A nanobody against a MazG-like nucleotide pyrophosphohydrolase family protein

The starting design is a nanobody that lays all three CDRs, and a little framework, across a mostly helical face of its target, a MazG-like nucleotide pyrophosphohydrolase family protein. All structures and effects on binding described here are computed predictions, not bench measurements.

Target sequence: MSVRPPQFQDRHVSSGLNVLEYELMAERADALGRHGTKVEKALEQLRGRAEQGCSPAEREELLDLAADAVWAFFIQREICGLRDQRDIVRRYAIPKEVLARVGIVRRTGS

Starting nanobody: EVQLVESGGRLVRTGGSLRLSCAASGLTFSSVRMSWFRQAPGKEREVVADINSSGGYTWHADFVKGRFTISRDNAKNTVYLQMNSLKPEDTAVYYCARDPGGLPGGYDHWGQGTQVTVSS

Computed backbone of the complex, before any changes:
Amino acid sequence: MSVRPPQFQDRHVSSGLNVLEYELMAERADALGRHGTKVEKALEQLRGRAEQGCSPAEREELLDLAADAVWAFFIQREICGLRDQRDIVRRYAIPKEVLARVGIVRRTGS
Amino acid sequence: EVQLVESGGRLVRTGGSLRLSCAASGLTFSSVRMSWFRQAPGKEREVVADINSSGGYTWHADFVKGRFTISRDNAKNTVYLQMNSLKPEDTAVYYCARDPGGLPGGYDHWGQGTQVTVSS
């Protein structure tokens, strides 16, 4: 059962607090859209290189990069109050192999 | 300023076909994921289809899968919705929108929409 995010509907958002909430959500939508674009680009890179027969090591790297992008996207979505990730997984066609790597801690220095 | 103008909606009979268009301006169209939404009277807007920025990947909601096809022409800054095998329950105002990261019914920018009416 999916959890729906708060909805902005075409009801009377003409003054006061509702207008402010509306504007804040629009700005968050821009930030989310940028994260979504990074996921799309990482997935296109993964799929394109797979079609051209990339090496196993290169494929693992592309999977990790895609998983990192998806993880950042999921975090940004949670910051915005969006917790139903199944819908976005389907709509963005996130492969199971990528999902299996999301949130796995890799021991890298920061 | 971002502007999205939907067109192509009209009255058609059950089983008919339509192609909707959405002309975009005021944004870098080739860099954004686009979606079609619809809203029937008294109902919430619902996502119908998505297309990624390059047009290489699409998603369609189960209730239109096999009947509707989203596409885009980045040279014309236009997204399309080809609608086949139309049913009365497809009657709605159709809107295109930039996909704001999967916000259902997100209100990034909405035009006036285009009315599709399917009669029996």
């Amino acid at each position: 059962m999916s959890v729906r995010p708060p909805q902005f509907q075409d009801r009377h958002v003409s003054s006061g607090l509702n207008v402010l909430e509306y504007e804040l959500m629009a700005e968050r939508a821009d930030a989310l859209g940028r994260h979504g674009t990074k996921v799309e680009k990482a997935l296109e890179q993964l799929r394109g290189r797979a079609e051209q027969g990339c090496s196993p090591a290169e494929r693992e790297e592309l999977l990790d990069l895609a998983a990192d992008a998806v993880w950042a996207f999921f975090i940004q979505r949670e910051i915005c109050g969006l917790r139903d990730q199944r819908d976005i997984v389907r709509r963005y066609a996130i492969p199971k192999e990528v999902l299996a790597r999301v949130g796995i801690v890799r021991r890298t220095g920061s | 300023e971002v502007q999205l103008v939907e067109s192509g909606g009209r009255l058609v009979r059950t089983g008919g076909s339509l192609r909707l268009s959405c002309a975009a301006s005021g944004l870098t169209f080739s860099s954004v994921r686009m979606s079609w939404f619809r809203q029937a009277p008294g109902k919430e807007r619902e996502v119908v289809a998505d297309i990624n920025s390059s047009g290489g990947y699409t998603w369609h909601a189960d209730f239109v899968k096999g009947r509707f096809t989203i596409s885009r022409d980045n040279a014309k800054n236009t997204v399309y919705l080809q609608m086949n095998s139309l049913k009365p329950e497809d009657t709605a105002v159709y809107y295109c929108a930039r996909d704001p990261g999967g916000l259902p019914g997100g209100y990034d920018h909405w035009g006036q929409g285009t009315q599709v009416t399917v009669s029996s």

Numbering is sequential along each chain, not by an antibody scheme. The binder's Arg33 and Arg98 form salt bridges with target Glu40 and Asp30, respectively, while its Asp50 and Asp99 both pair with target Arg91. CDR2 hydrogen-bonds to target Glu44, and CDR3 covers a nonpolar patch around target Ala29. Each mutant is built on and compared with the working design, the best so far.

1. The first mutant combines R33K and G102S. Besides its salt bridge, Arg33 hydrogen-bonds to the backbone of target Arg91 and lies against Tyr92; Gly102 grazes target Arg77, Ile88 and Arg91. The mutant ranks worse and cannot be placed reliably. Lysine keeps the charge but may not reproduce arginine's spread of hydrogen bonds, and the serine could also contribute.

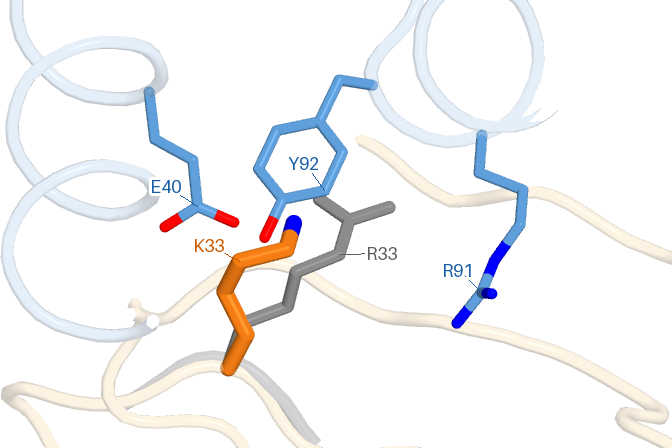
R33K overlaid on the earlier pose, with the old side chain gray, the new one orange, and target Glu40, Arg91 and Tyr92 blue. The close-ups each come from a single predicted structure, whose polar contacts are dashed; the text counts only contacts that most of the models share.

2. Next come S31G and G101R. Ser31 brushes target Thr37, and the Gly101 backbone hydrogen-bonds to target Arg77. Predicted affinity falls, and no dependable pose emerges. A long cationic side chain may fit badly near a target arginine, though the replacements are not tested separately.

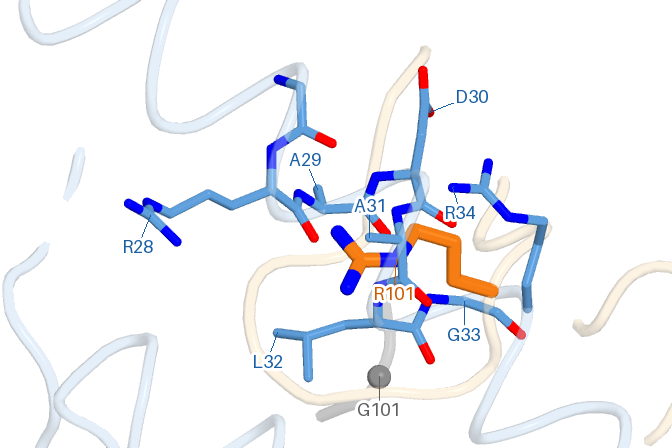
G101R overlaid on the earlier pose, with the target stretch from Glu27 to Arg34.

3. Y57I and D99N change a ring resting on target Ala93 and an acid paired with target Arg91. By the model, this mutant is less likely to bind. Its placement is uncertain, but neutralizing a salt-bridge partner is a plausible cost.

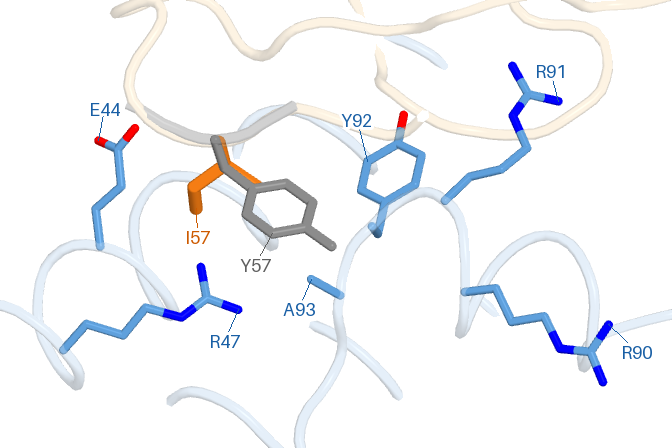
Y57I overlaid on the earlier pose, near target Glu44, Arg47 and Arg90 to Ala93.

4. S54H and W59E both fall in CDR2, where Ser54 hydrogen-bonds to target Glu44 and Trp59 lies against target Arg90 and Arg91. The pair is predicted to diminish binding. Without a trustworthy pose, one can only suggest that glutamate lacks the broad surface tryptophan offers those arginines, or that histidine is too bulky.

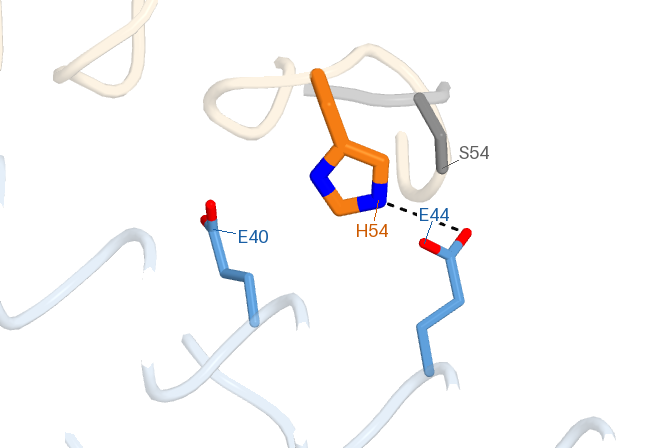
S54H with target Glu40 and Glu44.

5. P100L and G106A alter CDR3. Pro100 sits on target Ala29, while Gly106 has no consistent partner. Predicted affinity rises, and both replacements enter the working design. Leu100 keeps the Ala29 contact, and Ala106 just reaches target Arg4. Leucine may suit the nonpolar patch, or alanine may steady the loop; the contacts change too little to say.

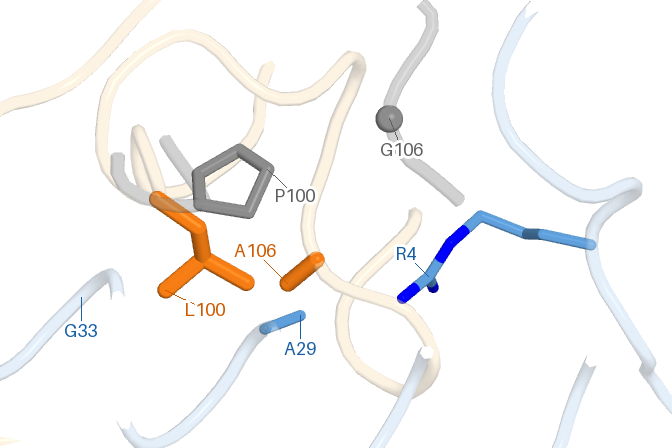
P100L and G106A with target Arg4, Ala29 and Gly33.

6. S35Y and G102F put rings at two small positions. Ser35 skims target Arg91, and Gly102 lightly meets target Arg77, Leu82, Ile88, Arg91 and Tyr92. The mutant ranks far worse, with no reliable pose. Crowding seems likely, since the glycine is already surrounded, but either ring could be responsible.

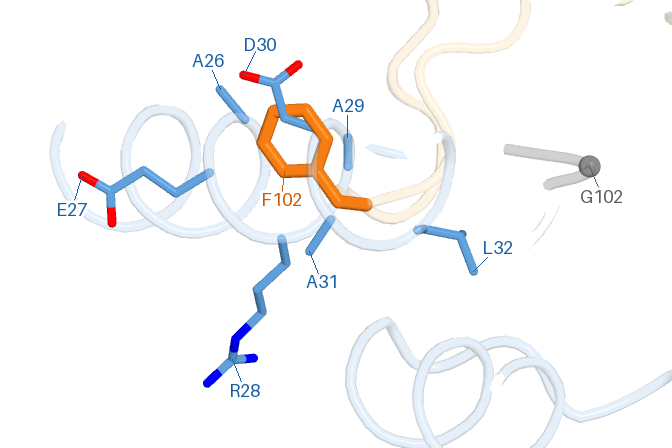
G102F overlaid on the earlier pose, with the target stretch from Ala26 to Leu32.

7. L100N and L103Y replace two leucines that touch target Ala29, with Leu103 also meeting target Leu82. Predicted binding is essentially unchanged, so the working design stays. Asn100 still contacts Ala29, Tyr103 keeps Leu82, and binder Asn52 settles against target Glu40. Position 100 apparently does not demand a hydrophobic side chain, unless the replacements offset each other.

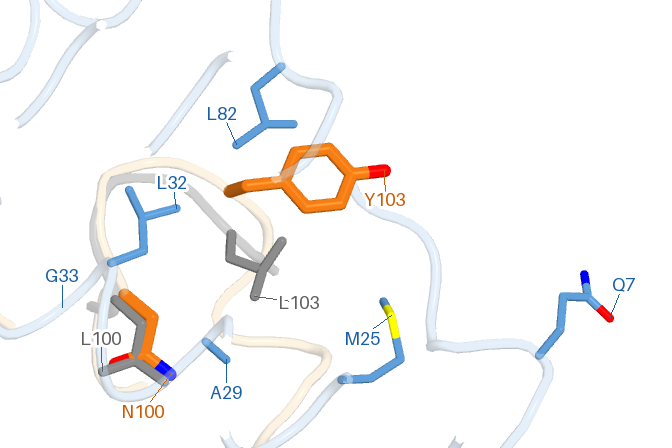
L103Y and L100N with target residues including Met25, Ala29, Leu32 and Leu82.

8. N52S comes with Y107F. Asn52 only brushes target Glu40 and Glu44, whereas Tyr107 lies across target Tyr22, Met25, Ala26 and Ala29. This mutant is predicted to bind more tightly and becomes the working design. Ser52 keeps the same light contacts, and Phe107 sits against target Phe8, Tyr22 and Met25. Elsewhere, the binder's Ser31 backbone gains a hydrogen bond to target Thr37, and its Arg45 and Trp59 meet target Val3 and Arg90, respectively. The benefit may come from small adjustments across the interface, and neither replacement can claim it alone.

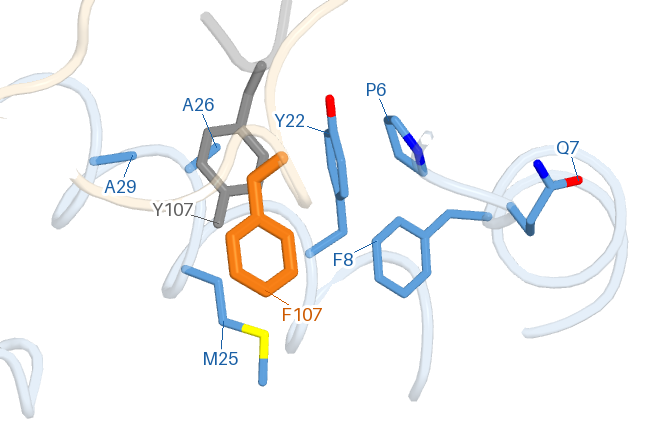
Y107F with target residues including Phe8, Tyr22, Met25, Ala26 and Ala29.

9. R33P and Y57F follow. Arg33 still engages target Glu40, Arg91 and Tyr92, and Tyr57 now leans on target Arg47. Predicted affinity falls sharply, and the pose is unresolved. Proline can supply neither arginine's charge nor its hydrogen bonds, which probably matters more than the missing tyrosine hydroxyl.

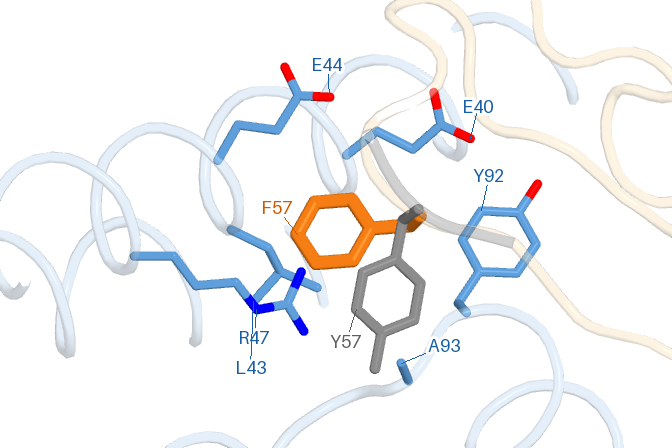
Y57F overlaid on the earlier pose, near target residues including Glu44, Arg47 and Ala93.

10. D50G alone replaces one of the acids paired with target Arg91. The mutant is predicted to bind more weakly. Gly50 makes no lasting contact, binder Arg45 leaves target Val3, and binder Asp99 loses a hydrogen bond to target Tyr92. The Asp50 carboxylate appears both to hold Arg91 and to help seat the surrounding interface.

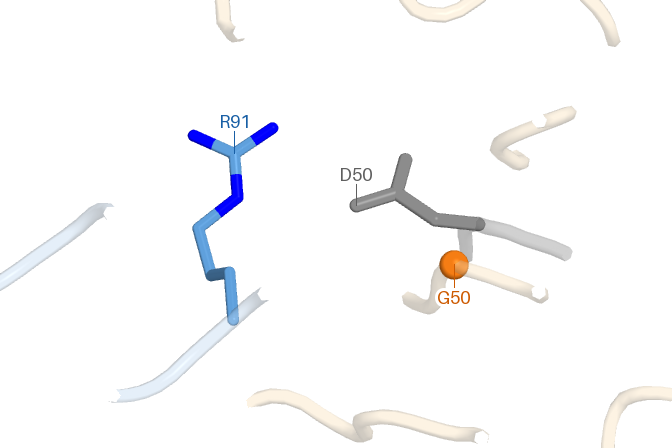
D50G with target Arg91.

11. R33I, also alone, puts a branched hydrocarbon in place of the arginine that links target Glu40, Arg91 and Tyr92. By the model, the mutant is far less likely to bind, and it finds no convincing pose. Here the loss belongs to position 33, suggesting that nonpolar bulk cannot substitute for the salt bridge and hydrogen bond.

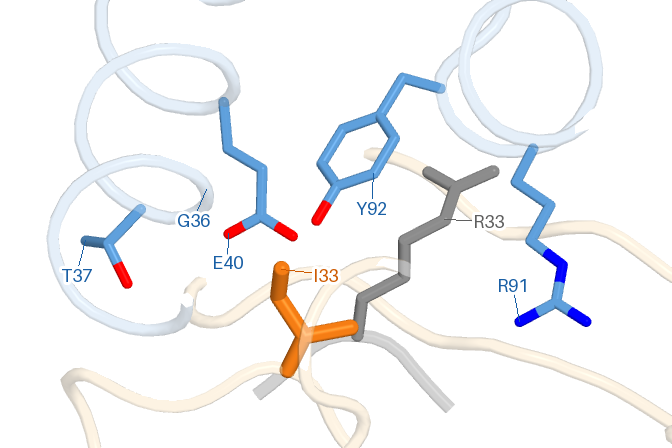
R33I with target Gly36, Thr37, Glu40, Arg91 and Tyr92.

12. R33L and Y57Q change that same arginine and the tyrosine lying on target Arg47. The mutant ranks far worse and cannot be positioned with confidence. Leucine, like isoleucine, offers target Glu40 no polar partner, which could explain the result whatever the glutamine does.

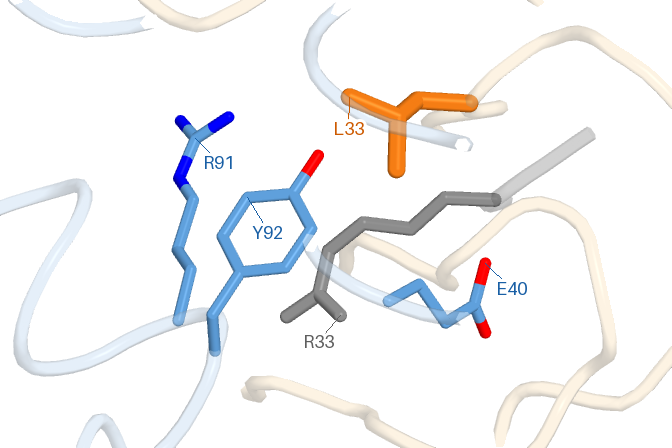
R33L with target Glu40, Arg91 and Tyr92.

13. Y57I is now paired with G105D. Tyr57 contacts target Arg47, while Gly105 has no regular partner. Predicted affinity falls. Ile57 only skims target Arg47 and Arg91 to Ala93, and Asp105 finds nothing to hold. Binder Val47 comes off target Arg91, and Asp99 loses its hydrogen bond to target Tyr92. Looser packing at 57 or an altered CDR3 conformation could account for this.

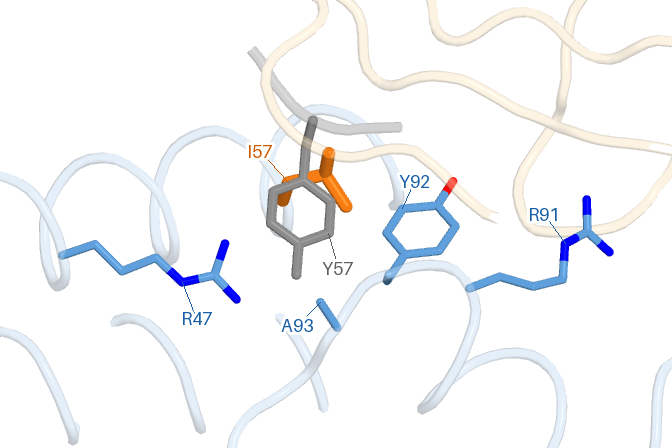
Y57I with target Arg47, Arg91, Tyr92 and Ala93.

14. Y57N accompanies the reversion F107Y. Tyr57 rests on target Arg47, and Phe107 on target Phe8, Tyr22 and Met25. The mutant ranks about the same and is not carried forward. Asn57 grazes target Arg91 to Ala93, Tyr107 resumes its earlier contacts, and binder Arg45 and Val47 lose target Val3 and Arg91, respectively. Barring compensation, the ring at 57 seems dispensable, and either aromatic serves at 107.

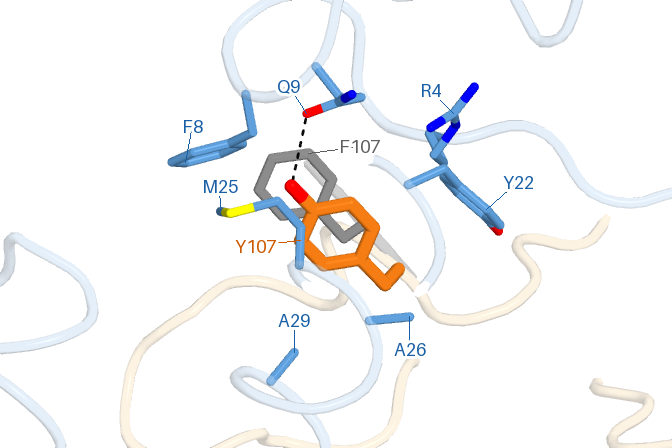
F107Y with target residues including Phe8, Tyr22, Met25, Ala26 and Ala29.

15. D108Y changes a CDR3 residue with no persistent target contact. It is predicted to boost binding and joins the working design. Tyr108 makes no steady contact either, and the hydrogen bond from binder Ser31 to target Thr37 disappears. The contacts do not explain the gain; an effect on loop shape or net charge is possible.

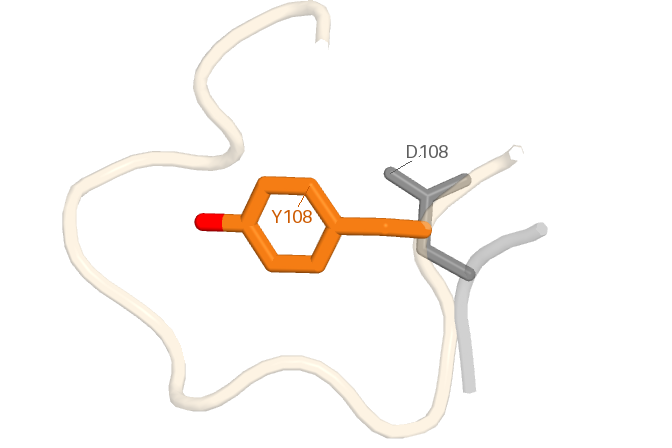
D108Y, with no target residue near enough to draw.

16. L103G replaces the leucine nestled among target Ala29, Leu32 and Leu82. The mutant is predicted to bind much more weakly. Gly103 has no stable contact and the pose shifts, with binder Leu100 reaching target Leu32 and Asp99 losing its hydrogen bond to target Tyr92. Since tyrosine is tolerated here in mutant 7, the patch seems to need a large side chain, though not necessarily leucine.

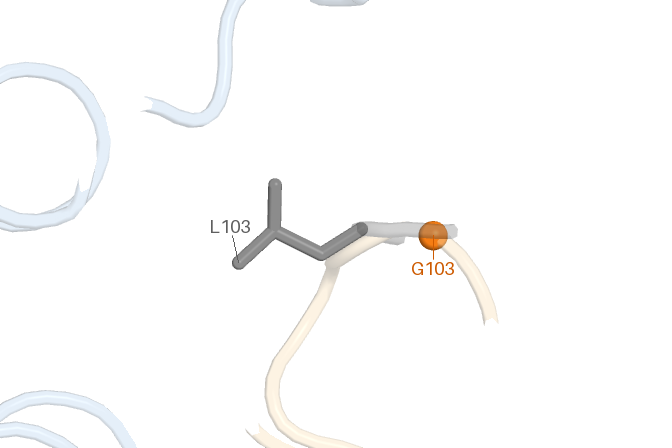
L103G with the old binder overlaid on the new pose and no target residue near enough to draw.

17. R98S and D99E change neighbors in CDR3. Arg98 pairs with target Asp30, while Asp99 pairs with target Arg91 and hydrogen-bonds to target Tyr92. Predicted affinity falls steeply, leaving no credible pose. Serine cannot form the salt bridge, and glutamate may carry its charge too far out; their shares cannot be separated.

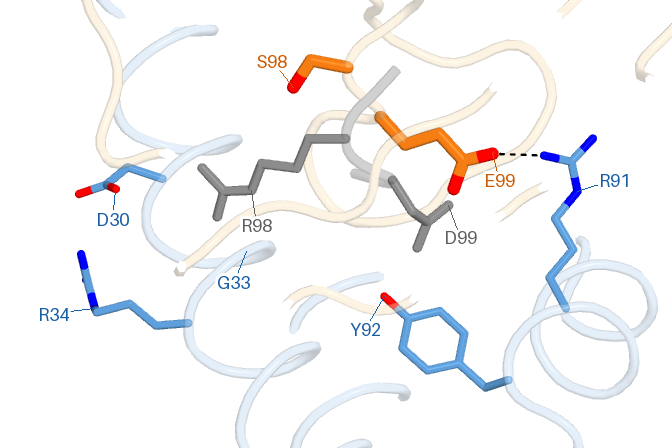
D99E and R98S with target Asp30, Gly33, Arg34, Arg91 and Tyr92.

The best design overall is mutant 15, carrying N52S, P100L, G106A, Y107F and D108Y. It ranks far better than the start, although its predicted interface is only moderately confident.

Final sequence: EVQLVESGGRLVRTGGSLRLSCAASGLTFSSVRMSWFRQAPGKEREVVADISSSGGYTWHADFVKGRFTISRDNAKNTVYLQMNSLKPEDTAVYYCARDLGGLPGAFYHWGQGTQVTVSS

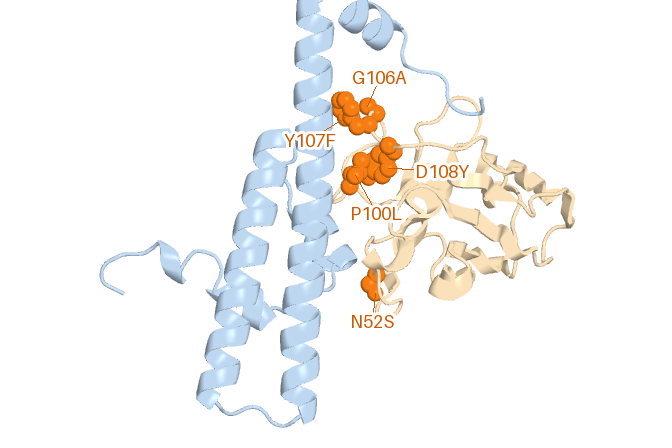
The final complex, with the target pale blue, the binder pale orange and side chains that differ from the start as orange spheres.

Against this target, the predictions favor matched charges beside a well-covered nonpolar patch. The binder's Arg33 engages target Glu40, Tyr92 and the Arg91 backbone; its Asp50 and Asp99 hold the Arg91 side chain; and its Arg98 meets target Asp30. A large side chain at 103 covers target Ala29, Leu32 and Leu82, and an aromatic at 107 lies along the target helix from Tyr22 to Ala29. Binder serines 52 to 54 face target Glu40 and Glu44, while Trp59 flanks target Arg91. The evidence is cleanest for Arg33, Asp50 and Leu103, each replaced alone, as it is for the unexplained benefit of Tyr108.

Binder positions 57 and 100 appear more accommodating. The predictions argue against disturbing the salt bridges, stripping the side chain from 103 and, less certainly, adding bulk at the binder's closely surrounded Gly101 and Gly102.